The binder covers a long helical face of the flagellar protein FliJ from Treponema. Leucines, isoleucines, alanines and a phenylalanine form a nonpolar strip on this face, bordered by polar and charged side chains. The starting design is a 70-residue minibinder that lays two helices against it.

Target sequence: MAKKFSFELQDVLDFRNFEKEQAEAELAKALAVETEIQDKLNNIAGQFIALKKTADTLTDFEDIAAANKHKIFLEYQKEELLKELAQAQLVTAQKREVLAEVMKKTTALEKLKEKQQAAYNEKLNKEENDFIDDLANARASNGMHFHQ

Starting binder sequence: MSVIEEIAEEARAEARELVEEFEAKTSDSGGDGSDDKIKRKFYKKLVARARKFFEKLAEVMLAEDEEEEE

Backbone model:
Amino acid sequence: MAKKFSFELQDVLDFRNFEKEQAEAELAKALAVETEIQDKLNNIAGQFIALKKTADTLTDFEDIAAANKHKIFLEYQKEELLKELAQAQLVTAQKREVLAEVMKKTTALEKLKEKQQAAYNEKLNKEENDFIDDLANARASNGMHFHQ
Amino acid sequence: MSVIEEIAEEARAEARELVEEFEAKTSDSGGDGSDDKIKRKFYKKLVARARKFFEKLAEVMLAEDEEEEE
């Protein structure tokens, strides 16, 4: 009957896998923030194009001045979003580093478990082979005697 | 995938390459006080890449507008 292998650090491995799932979720959130900011920059680009089209048709001084003020405001919003995107990318980098560290710990425990499993299996195979050899020796010794 | 989505994916890939370069440099330096100077340089590079992303996005949108006028 085969005996079951038990990994003494299984609870630690399970906790590390939970940490990995949490780190993956945090990375996904950081990437979603980057995408949101890129979408806002897309919107700003569209507003610049729309402003350019209307400003090219203006002839009144007050309308031209208002269009120029709007352009300056859009340029300010653009520059702030560029800085926000860079900051979000730094957060993503941090989350990737956390995930990489947890993955290293998880991988180390997985490799340890594999080594202990192999050692356990080798021990069982040796014990089984020794038992079979003992039976063969007992039968080979002038042991045609017994009938039971 | 749209041209705009392709530009966004390219920008993210370029930012990731910069992050990997930064991580290699901080790992070699041992993570002491020189990291602040490296971080500021890295941040400036990220902002410059974000500006290139915006310029490329605006260029594509302008080209699409001119096509619609035809």
């Amino acid at each position: 009957m085969a005996k079951k292998f038990s990994f003494e650090l299984q609870d630690v491995l399970d906790f590390r896998n939970f940490e990995k799932e949490q780190a993956e979720a945090e990375l996904a959130k950081a990437l979603a923030v980057e995408t949101e900011i890129q979408d806002k920059l897309n919107n700003i680009a569209g507003q610049f194009i729309a402003l350019k089209k209307t400003a090219d048709t203006l002839t009144d001084f007050e309308d031209i001045a208002a269009a120029n003020k709007h352009k300056i405001f859009l340029e300010y919003q653009k520059e702030e979003l560029l800085k926000e995107l860079a900051q979000a990318q730094l957060v993503t980098a941090q989350k990737r580093e956390v995930l990489a560290e947890v993955m290293k710990k998880t991988t180390a425990l997985e490799k340890l478990k594999e080594k202990q499993q192999a050692a356990y299996n080798e021990k069982l195979n040796k014990e089984e082979n020794d038992f079979i050899d003992d039976l063969a020796n007992a039968r080979a010794s002038n042991g045609m005697h017994f009938h039971q | 995938m749209s041209v705009i989505e392709e530009i966004a994916e390219e920008a993210r890939a370029e930012a990731r390459e910069l992050v990997e370069e930064f991580e290699a440099k901080t790992s070699d330096s041992g993570g002491d006080g020189s990291d602040d100077k490296i971080k500021r340089k890295f941040y400036k590079k990220l902002v410059a890449r974000a500006r290139k992303f915006f310029e490329k996005l605006a260029e594509v949108m302008l080209a699409e507008d001119e096509e619609e006028e035809e």

All structures and outcomes here are computed predictions, with no affinity measurements behind them. Each round makes substitutions in the running best, initially the starting design, and is compared with it.

## Round 1: position 43

Problem: What happens when the binder's Tyr43, in its second helix, changes to Asn?

Solution: The variant is far less likely to bind, by the model. Tyr43 rests against the target's Ala86 and Gln87, whereas with Asn no reliable complex emerges. A short amide probably cannot cover the surface that the ring does.

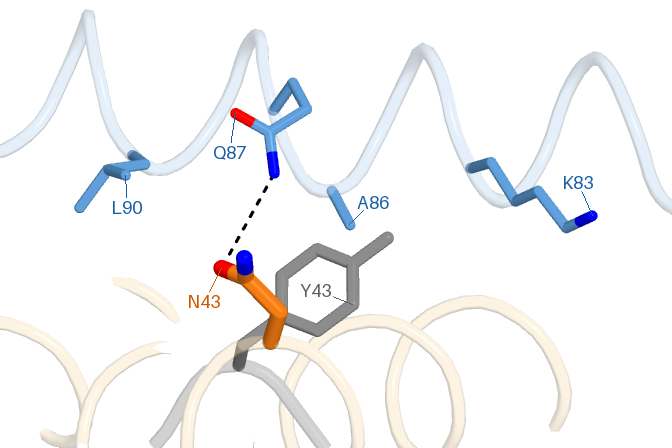
Tyr43 to Asn near the target's Ala86 and Gln87, with the old side chain gray, the new one orange and target residues blue. Only one of the repeated predictions is pictured each time, with dashes for its possible hydrogen bonds; the text goes by what most predictions agree on, which may be fewer bonds.

## Round 2: position 46

Problem: What does Leu46 to Gln do in the binder's second helix?

Solution: It is predicted to be strongly deleterious. Leu46 nestles against the target's Ala86, Gln89 and Leu90, and the variant cannot be placed with confidence. Gln is similar in size, so the likely cost is burying a polar group on a largely nonpolar patch.

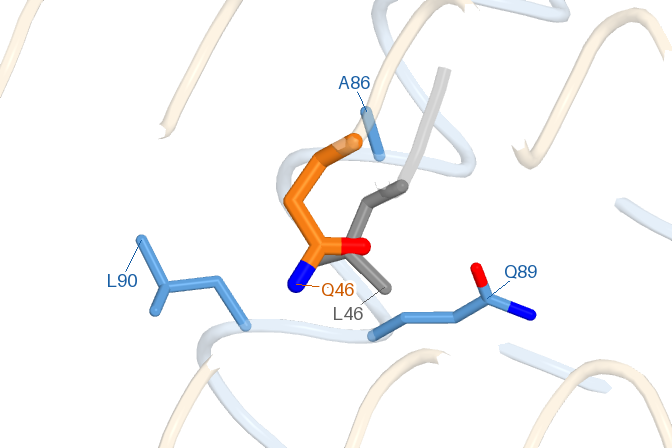
Leu46 to Gln near the target's Ala86, Gln89 and Leu90.

## Round 3: positions 16 and 51

Problem: How does the binder fare with Arg16 to Trp in the first helix and Arg51 to Tyr in the second?

Solution: It is a much poorer predicted binder, with no dependable placement. Arg16 lies against the target's like-charged Arg96, while Arg51 forms a salt bridge with the target's Glu79 and leans on Leu82. Losing that bridge may matter, but the two substitutions cannot be judged separately.

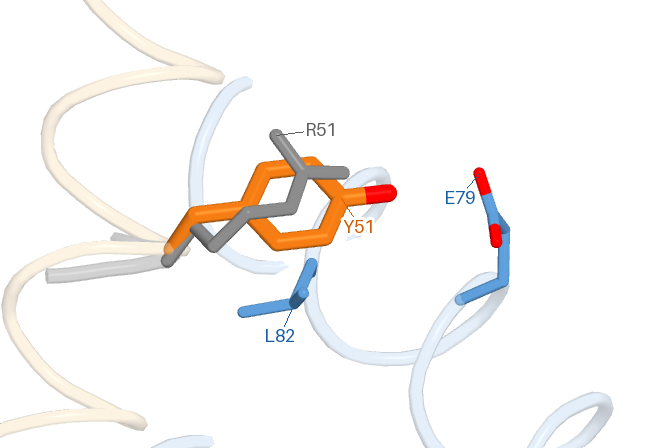
Arg51 to Tyr near the target's Glu79 and Leu82.

## Round 4: positions 42 and 57

Problem: What follows from Phe42 to Trp with Leu57 to Glu, both in the binder's second helix?

Solution: By the model, binding becomes far less likely. Phe42 normally meets the target's Leu90 and Leu57 its Asn42, but the variant's position is uncertain. The larger ring, the new charge or both could be responsible.

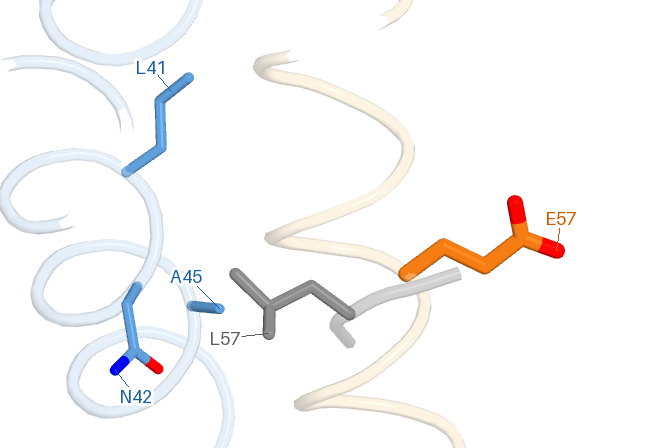
Leu57 to Glu, overlaid on the earlier design's pose, near the target's Leu41, Asn42 and Ala45.

## Round 5: positions 12 and 57

Problem: What comes of pairing Arg12 to Met, in the binder's first helix, with Leu57 to Tyr?

Solution: The pair is predicted to be highly deleterious, and no convincing complex forms. Met cannot reproduce the hydrogen bond from Arg12 to the target's Gln38, and Tyr adds bulk beside the target's Asn42. This round alone cannot divide the blame.

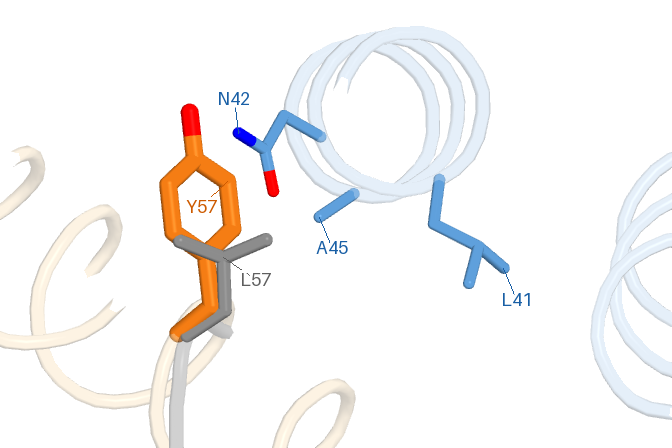
Leu57 to Tyr near the target's Leu41, Asn42 and Ala45.

## Round 6: position 57

Problem: What does the binder's Leu57 to Tyr do by itself?

Solution: It too gives a much poorer predicted binder. The leucine's contact with the target's Asn42 gives way to an unresolved placement, so Tyr suffices for a large loss. Together with the Glu variant, this suggests a site suited to a moderate, nonpolar side chain.

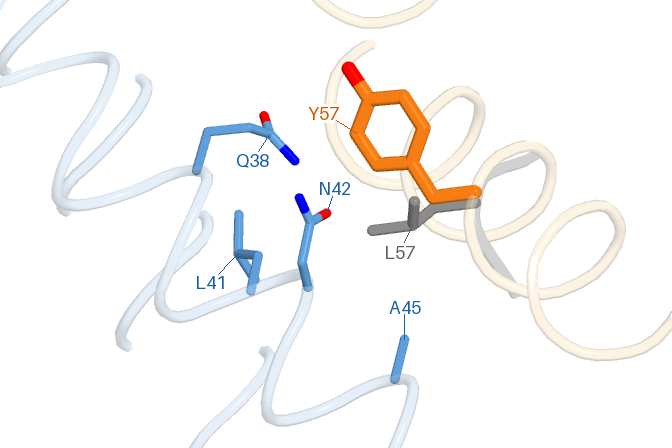
Leu57 to Tyr near the target's Gln38, Leu41, Asn42 and Ala45.

## Round 7: position 51

Problem: How does the model respond to Arg51 to His in the binder?

Solution: It rates the variant less likely to bind. His still touches the target's Leu82, but the salt bridge to Glu79 becomes a hydrogen bond, plausibly a weaker link because His is shorter and mostly uncharged. Elsewhere, binder Ala50 loses the target's Leu85, and binder Glu69 gains a salt bridge with the target's Lys53.

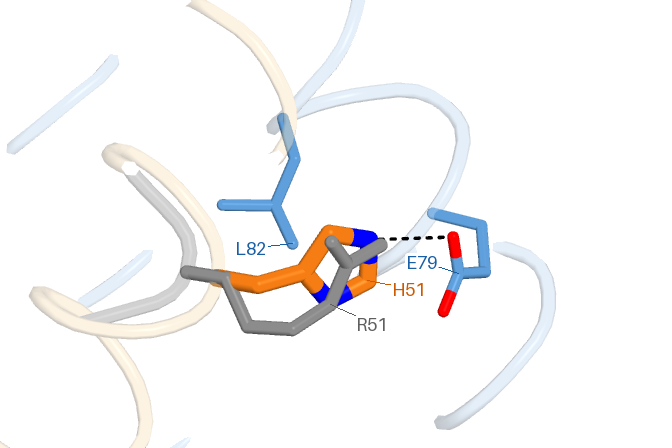
Arg51 to His near the target's Glu79 and Leu82.

## Round 8: positions 50 and 54

Problem: What is the effect of Ala50 to Val with Phe54 to Met in the binder's second helix?

Solution: The combination is predicted to be severely deleterious, leaving no trustworthy pose. Ala50 fits against the target's Leu82 and Leu85, and Phe54 sits among its Leu41, Ile44, Ala45, Phe48 and Lys78. Val may crowd the first site and Met may underfill the second, though neither is tested alone.

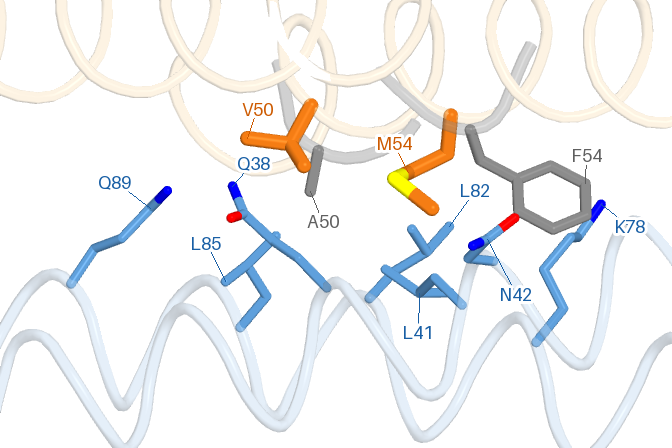
Phe54 to Met and Ala50 to Val, overlaid on the earlier design's pose, near the target's Leu41, Lys78, Leu82 and Leu85.

## Round 9: position 43

Problem: What if the binder's Tyr43 changes to Ser?

Solution: Binding is far less likely, by the model, which finds no secure placement. Ser keeps a hydroxyl but lacks the ring that covers the target's Ala86 and Gln87. As with Asn, the missing size and flat surface appear to matter.

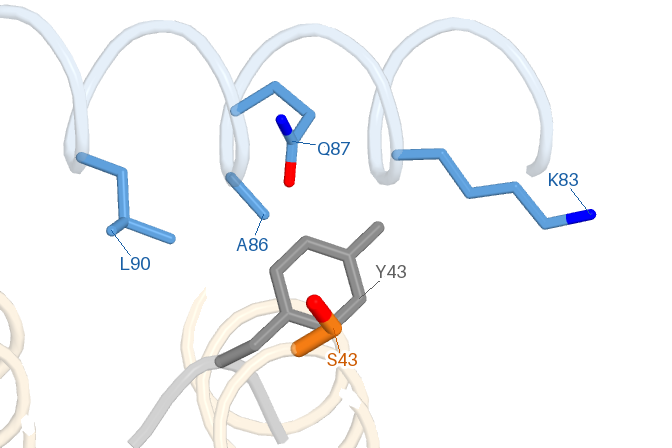
Tyr43 to Ser near the target's Lys83, Ala86, Gln87 and Leu90.

## Round 10: position 12

Problem: What does reversing the binder's charge with Arg12 to Glu do?

Solution: The result is a far poorer predicted binder without a reliable pose. Arg12 hydrogen-bonds to the target's Gln38, and Glu, like Met before it, lacks arginine's donor groups. The target's nearby Glu34 might also repel the new charge.

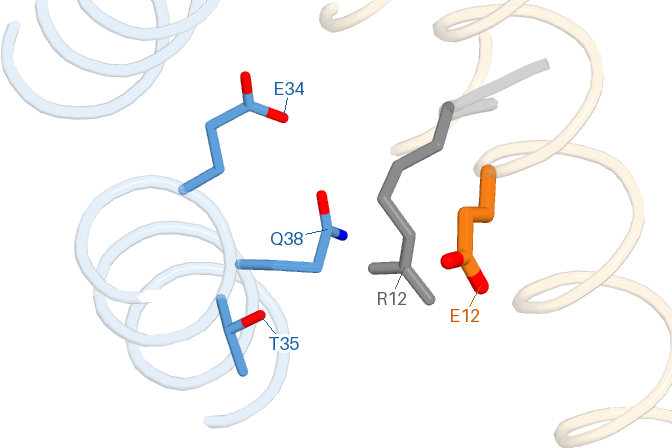
Arg12 to Glu near the target's Glu34, Thr35 and Gln38.

## Round 11: position 4

Problem: How does Ile4 to Lys, early in the binder's first helix, turn out?

Solution: It is predicted to be neutral, and the running best stays. Either side chain only grazes the target's Asn42, which probably explains the tolerance. A salt bridge appears between binder Glu69 and the target's Lys53, without evident benefit.

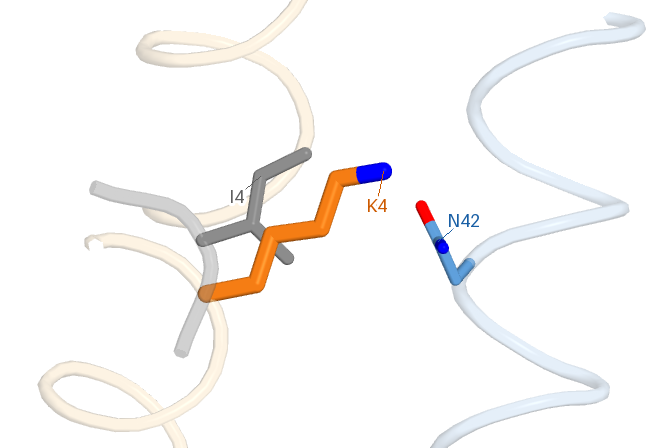
Ile4 to Lys near the target's Asn42.

## Round 12: position 50

Problem: What happens with Ala50 to Ser in the binder?

Solution: The design becomes a poorer predicted binder. Ala sits snugly against the target's Leu82 and Leu85, whereas Ser only brushes them and Gln89. Binder Arg12, Phe53 and Met61 also lose contact with the target's Gln38, Leu41 and Asn42, respectively, although the Glu69 salt bridge appears again. Taken with the Val variant, this hints that the site prefers something both small and nonpolar.

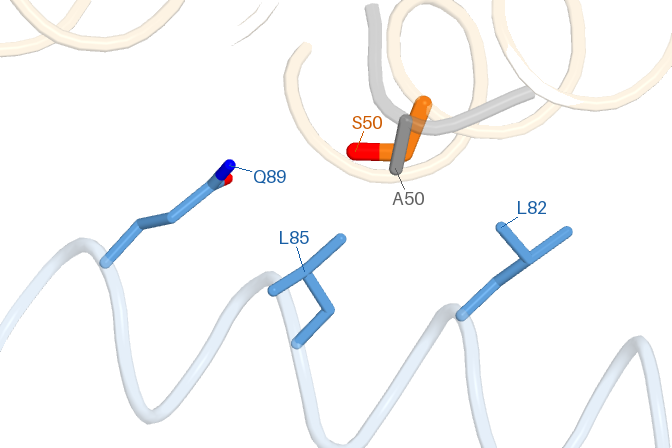
Ala50 to Ser near the target's Leu82, Leu85 and Gln89.

## Round 13: position 47

Problem: What is the effect of Val47 to Lys in the binder's second helix?

Solution: The model finds it strongly deleterious and cannot settle on a complex. Val47 only skims the target's Ala86, so lost contact hardly explains the result. A long, charged side chain may simply not fit beside the nonpolar strip.

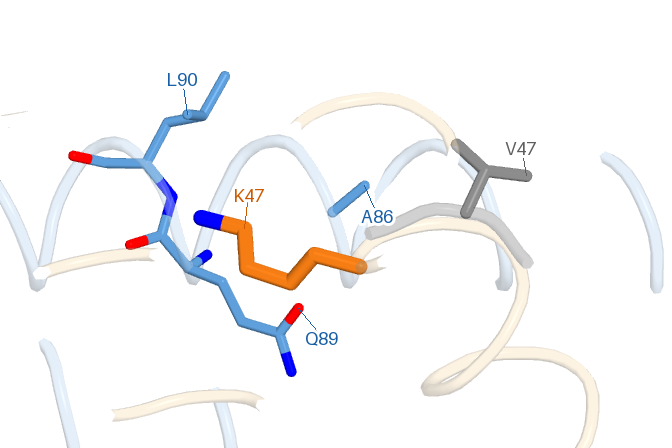
Val47 to Lys, overlaid on the earlier design's pose, near the target's Ala86, Gln89 and Leu90.

## Round 14: positions 16 and 51

Problem: How does the binder fare with Arg16 to Asp and Arg51 to Asn?

Solution: It is much less likely to bind, by the model, and its placement is uncertain. Asp removes the like-charge pairing with the target's Arg96, but Asn cannot form the salt bridge to the target's Glu79. Every replacement of Arg51 accompanies a loss, which points toward that position without clearing Asp16.

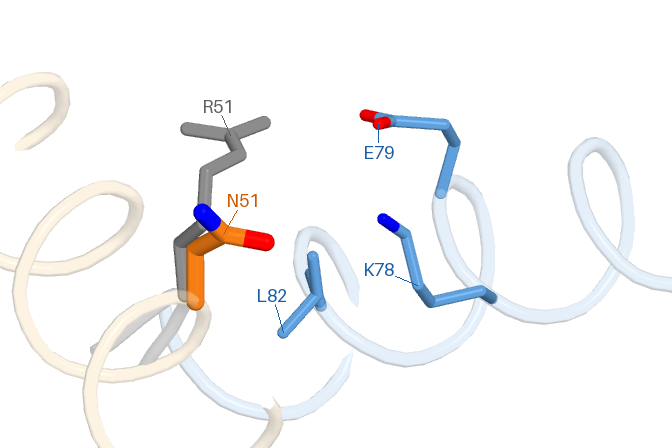
Arg51 to Asn near the target's Lys78, Glu79 and Leu82.

## Round 15: position 58

Problem: What does Ala58 to Ile do in the binder's second helix?

Solution: It is predicted to be beneficial and becomes the running best. Ala scarcely reaches the target's Ala45 and Ile49, while Ile presses against both, presumably filling a nonpolar gap. Binder Ala8 also gains a backbone hydrogen bond to the target's Gln38, and binder Met61 meets the target's Gly46.

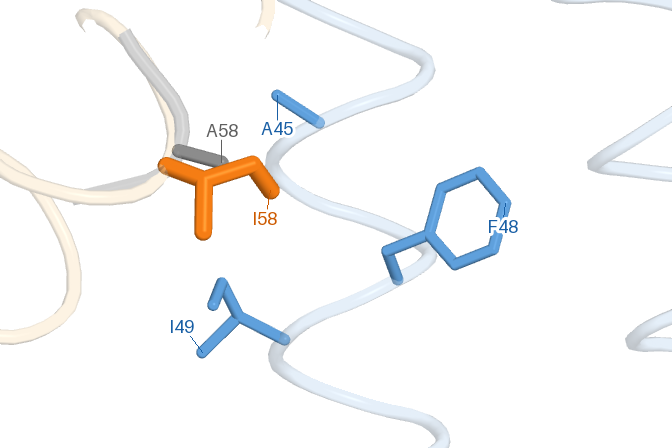
Ala58 to Ile near the target's Ala45, Phe48 and Ile49.

## Round 16: position 37

Problem: With Ile58 in place, what does Lys37 to Glu do in the binder's second helix?

Solution: The variant is about equally likely to bind, by the model, and is not carried forward. Neither residue keeps a lasting contact with the target, so the charge here seems to matter little.

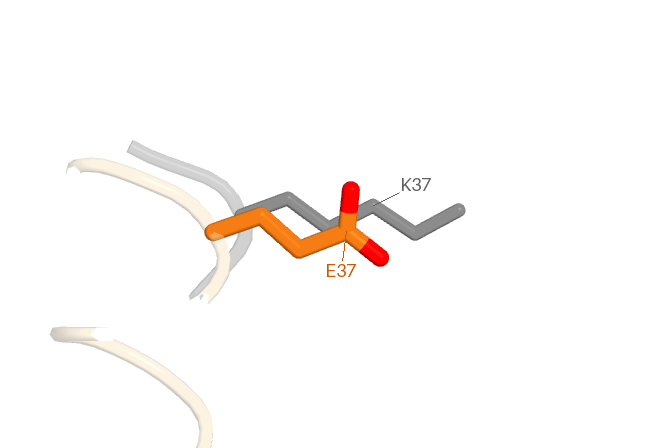
Lys37 to Glu, with no target residue close enough to be drawn.

## Round 17: position 53

Problem: What comes of Phe53 to Tyr in the binder's second helix?

Solution: This gives a better predicted binder, which takes over as the running best. The ring stays against the target's Gln38 and Leu41, and Tyr adds a hydrogen bond to its Asn42. The gain plausibly comes from finding a polar partner while keeping the packing, although binder Met61 loses the target's Gly46.

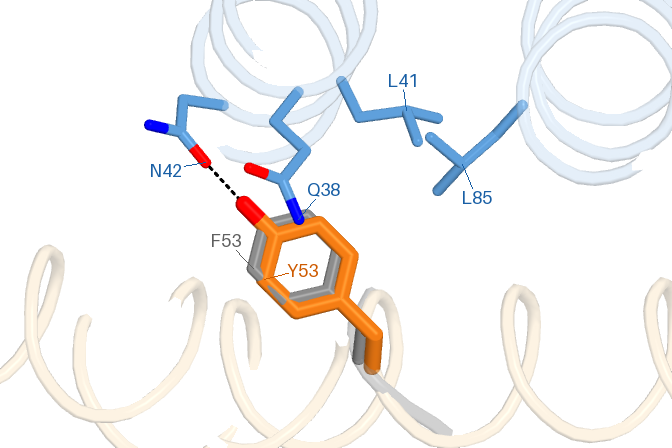
Phe53 to Tyr near the target's Gln38, Leu41, Asn42 and Leu85.

## Round 18: positions 15 and 16

Problem: What follows from Ala15 to Lys with Arg16 to Tyr in the binder's first helix?

Solution: The design is more likely to bind, by the model, and both substitutions join the running best. Lys15 retains the contact with the target's Gln89, while Tyr16 only lightly touches the target's Arg96 and no longer brings a like charge to it. That relief may help, but neither substitution is tested alone.

The helix's other contacts shift too. Binder Phe22 now lies against the target's Leu90 and Ala93, and binder Glu23 against its Glu97. Binder Ala8 and Arg12 lose hydrogen bonds to the target's Gln38 and Thr35, and binder Val19 leaves the target's Ala93.

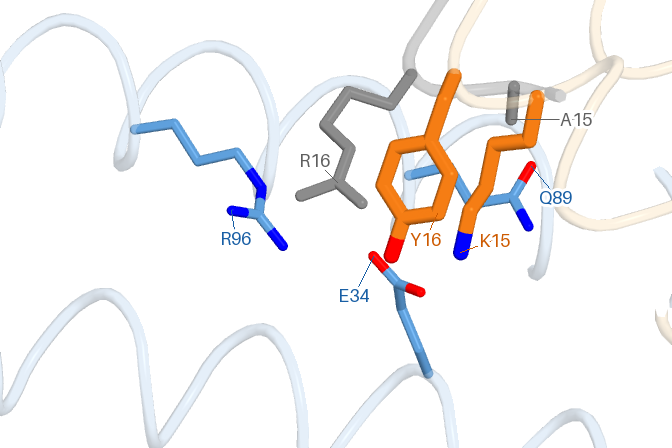
Ala15 to Lys and Arg16 to Tyr near the target's Glu34, Gln89 and Arg96.

## Round 19: position 22

Problem: What does Phe22 to Leu do in the binder's first helix?

Solution: It is predicted to be strongly deleterious. Phe22 spans the target's Leu90 and Ala93, but Leu only grazes Leu90. Binder Phe42 loses both of those partners, and binder Thr26 loses its hydrogen bond to the target's Glu97, suggesting that the ring supports this whole cluster. New contacts from binder Lys15 (a salt bridge), Leu46 and Leu57 to the target's Glu34, Leu90 and Asn42, respectively, do not compensate.

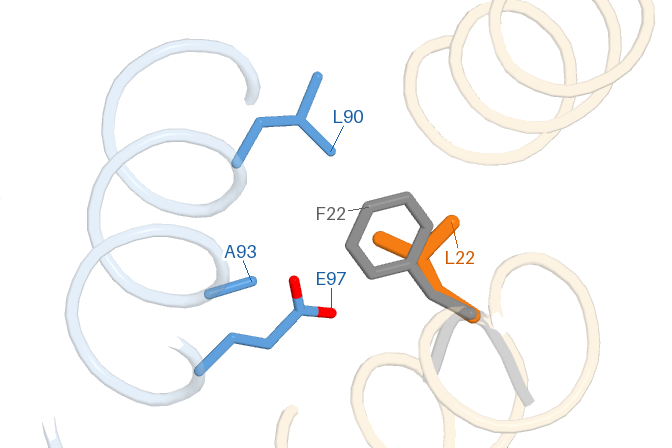
Phe22 to Leu near the target's Leu90, Ala93 and Glu97.

## What this target wants

The overall best is the round 18 design, carrying Ala15 to Lys, Arg16 to Tyr, Phe53 to Tyr and Ala58 to Ile. It is a far better predicted binder than the start, with a confidently modelled interface.

Final binder sequence: MSVIEEIAEEARAEKYELVEEFEAKTSDSGGDGSDDKIKRKFYKKLVARARKYFEKLIEVMLAEDEEEEE

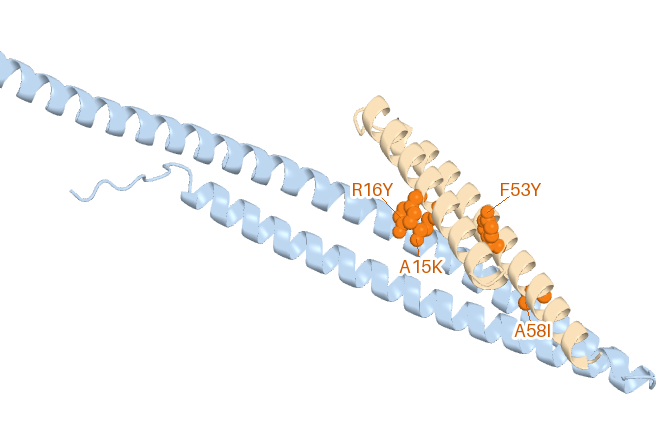
The final complex, with the target pale blue, the binder pale orange and side chains that differ from the start as orange spheres.

The predictions favor close nonpolar coverage of the strip. On the binder, that means aromatic rings at 22 and 42 over the target's Leu90 and Ala93, Tyr43 and Leu46 around its Ala86, and Phe54 between its Leu41 and Phe48. Binder Ile58, Met61 and Leu62 gather around the target's Ile49. The evidence for Phe42 and Phe54 comes only from contacts and paired substitutions.

Along the borders, the model favors binder Arg51 opposite the target's Glu79, and binder Glu55 and Asp65 form salt bridges with the target's Lys78 and Lys53. It also prefers Tyr at binder position 53, though that hydrogen bond is not among the final design's main contacts, and Lys15 with Tyr16 as a pair.

The predictions argue against small polar residues at binder position 43, Gln at 46, Ser at 50, Lys at 47, Tyr at 57, Glu at 12, and shrinking Phe22 or giving up Arg51. Binder positions 4 and 37, with little or no target contact, tolerate the charge changes tried.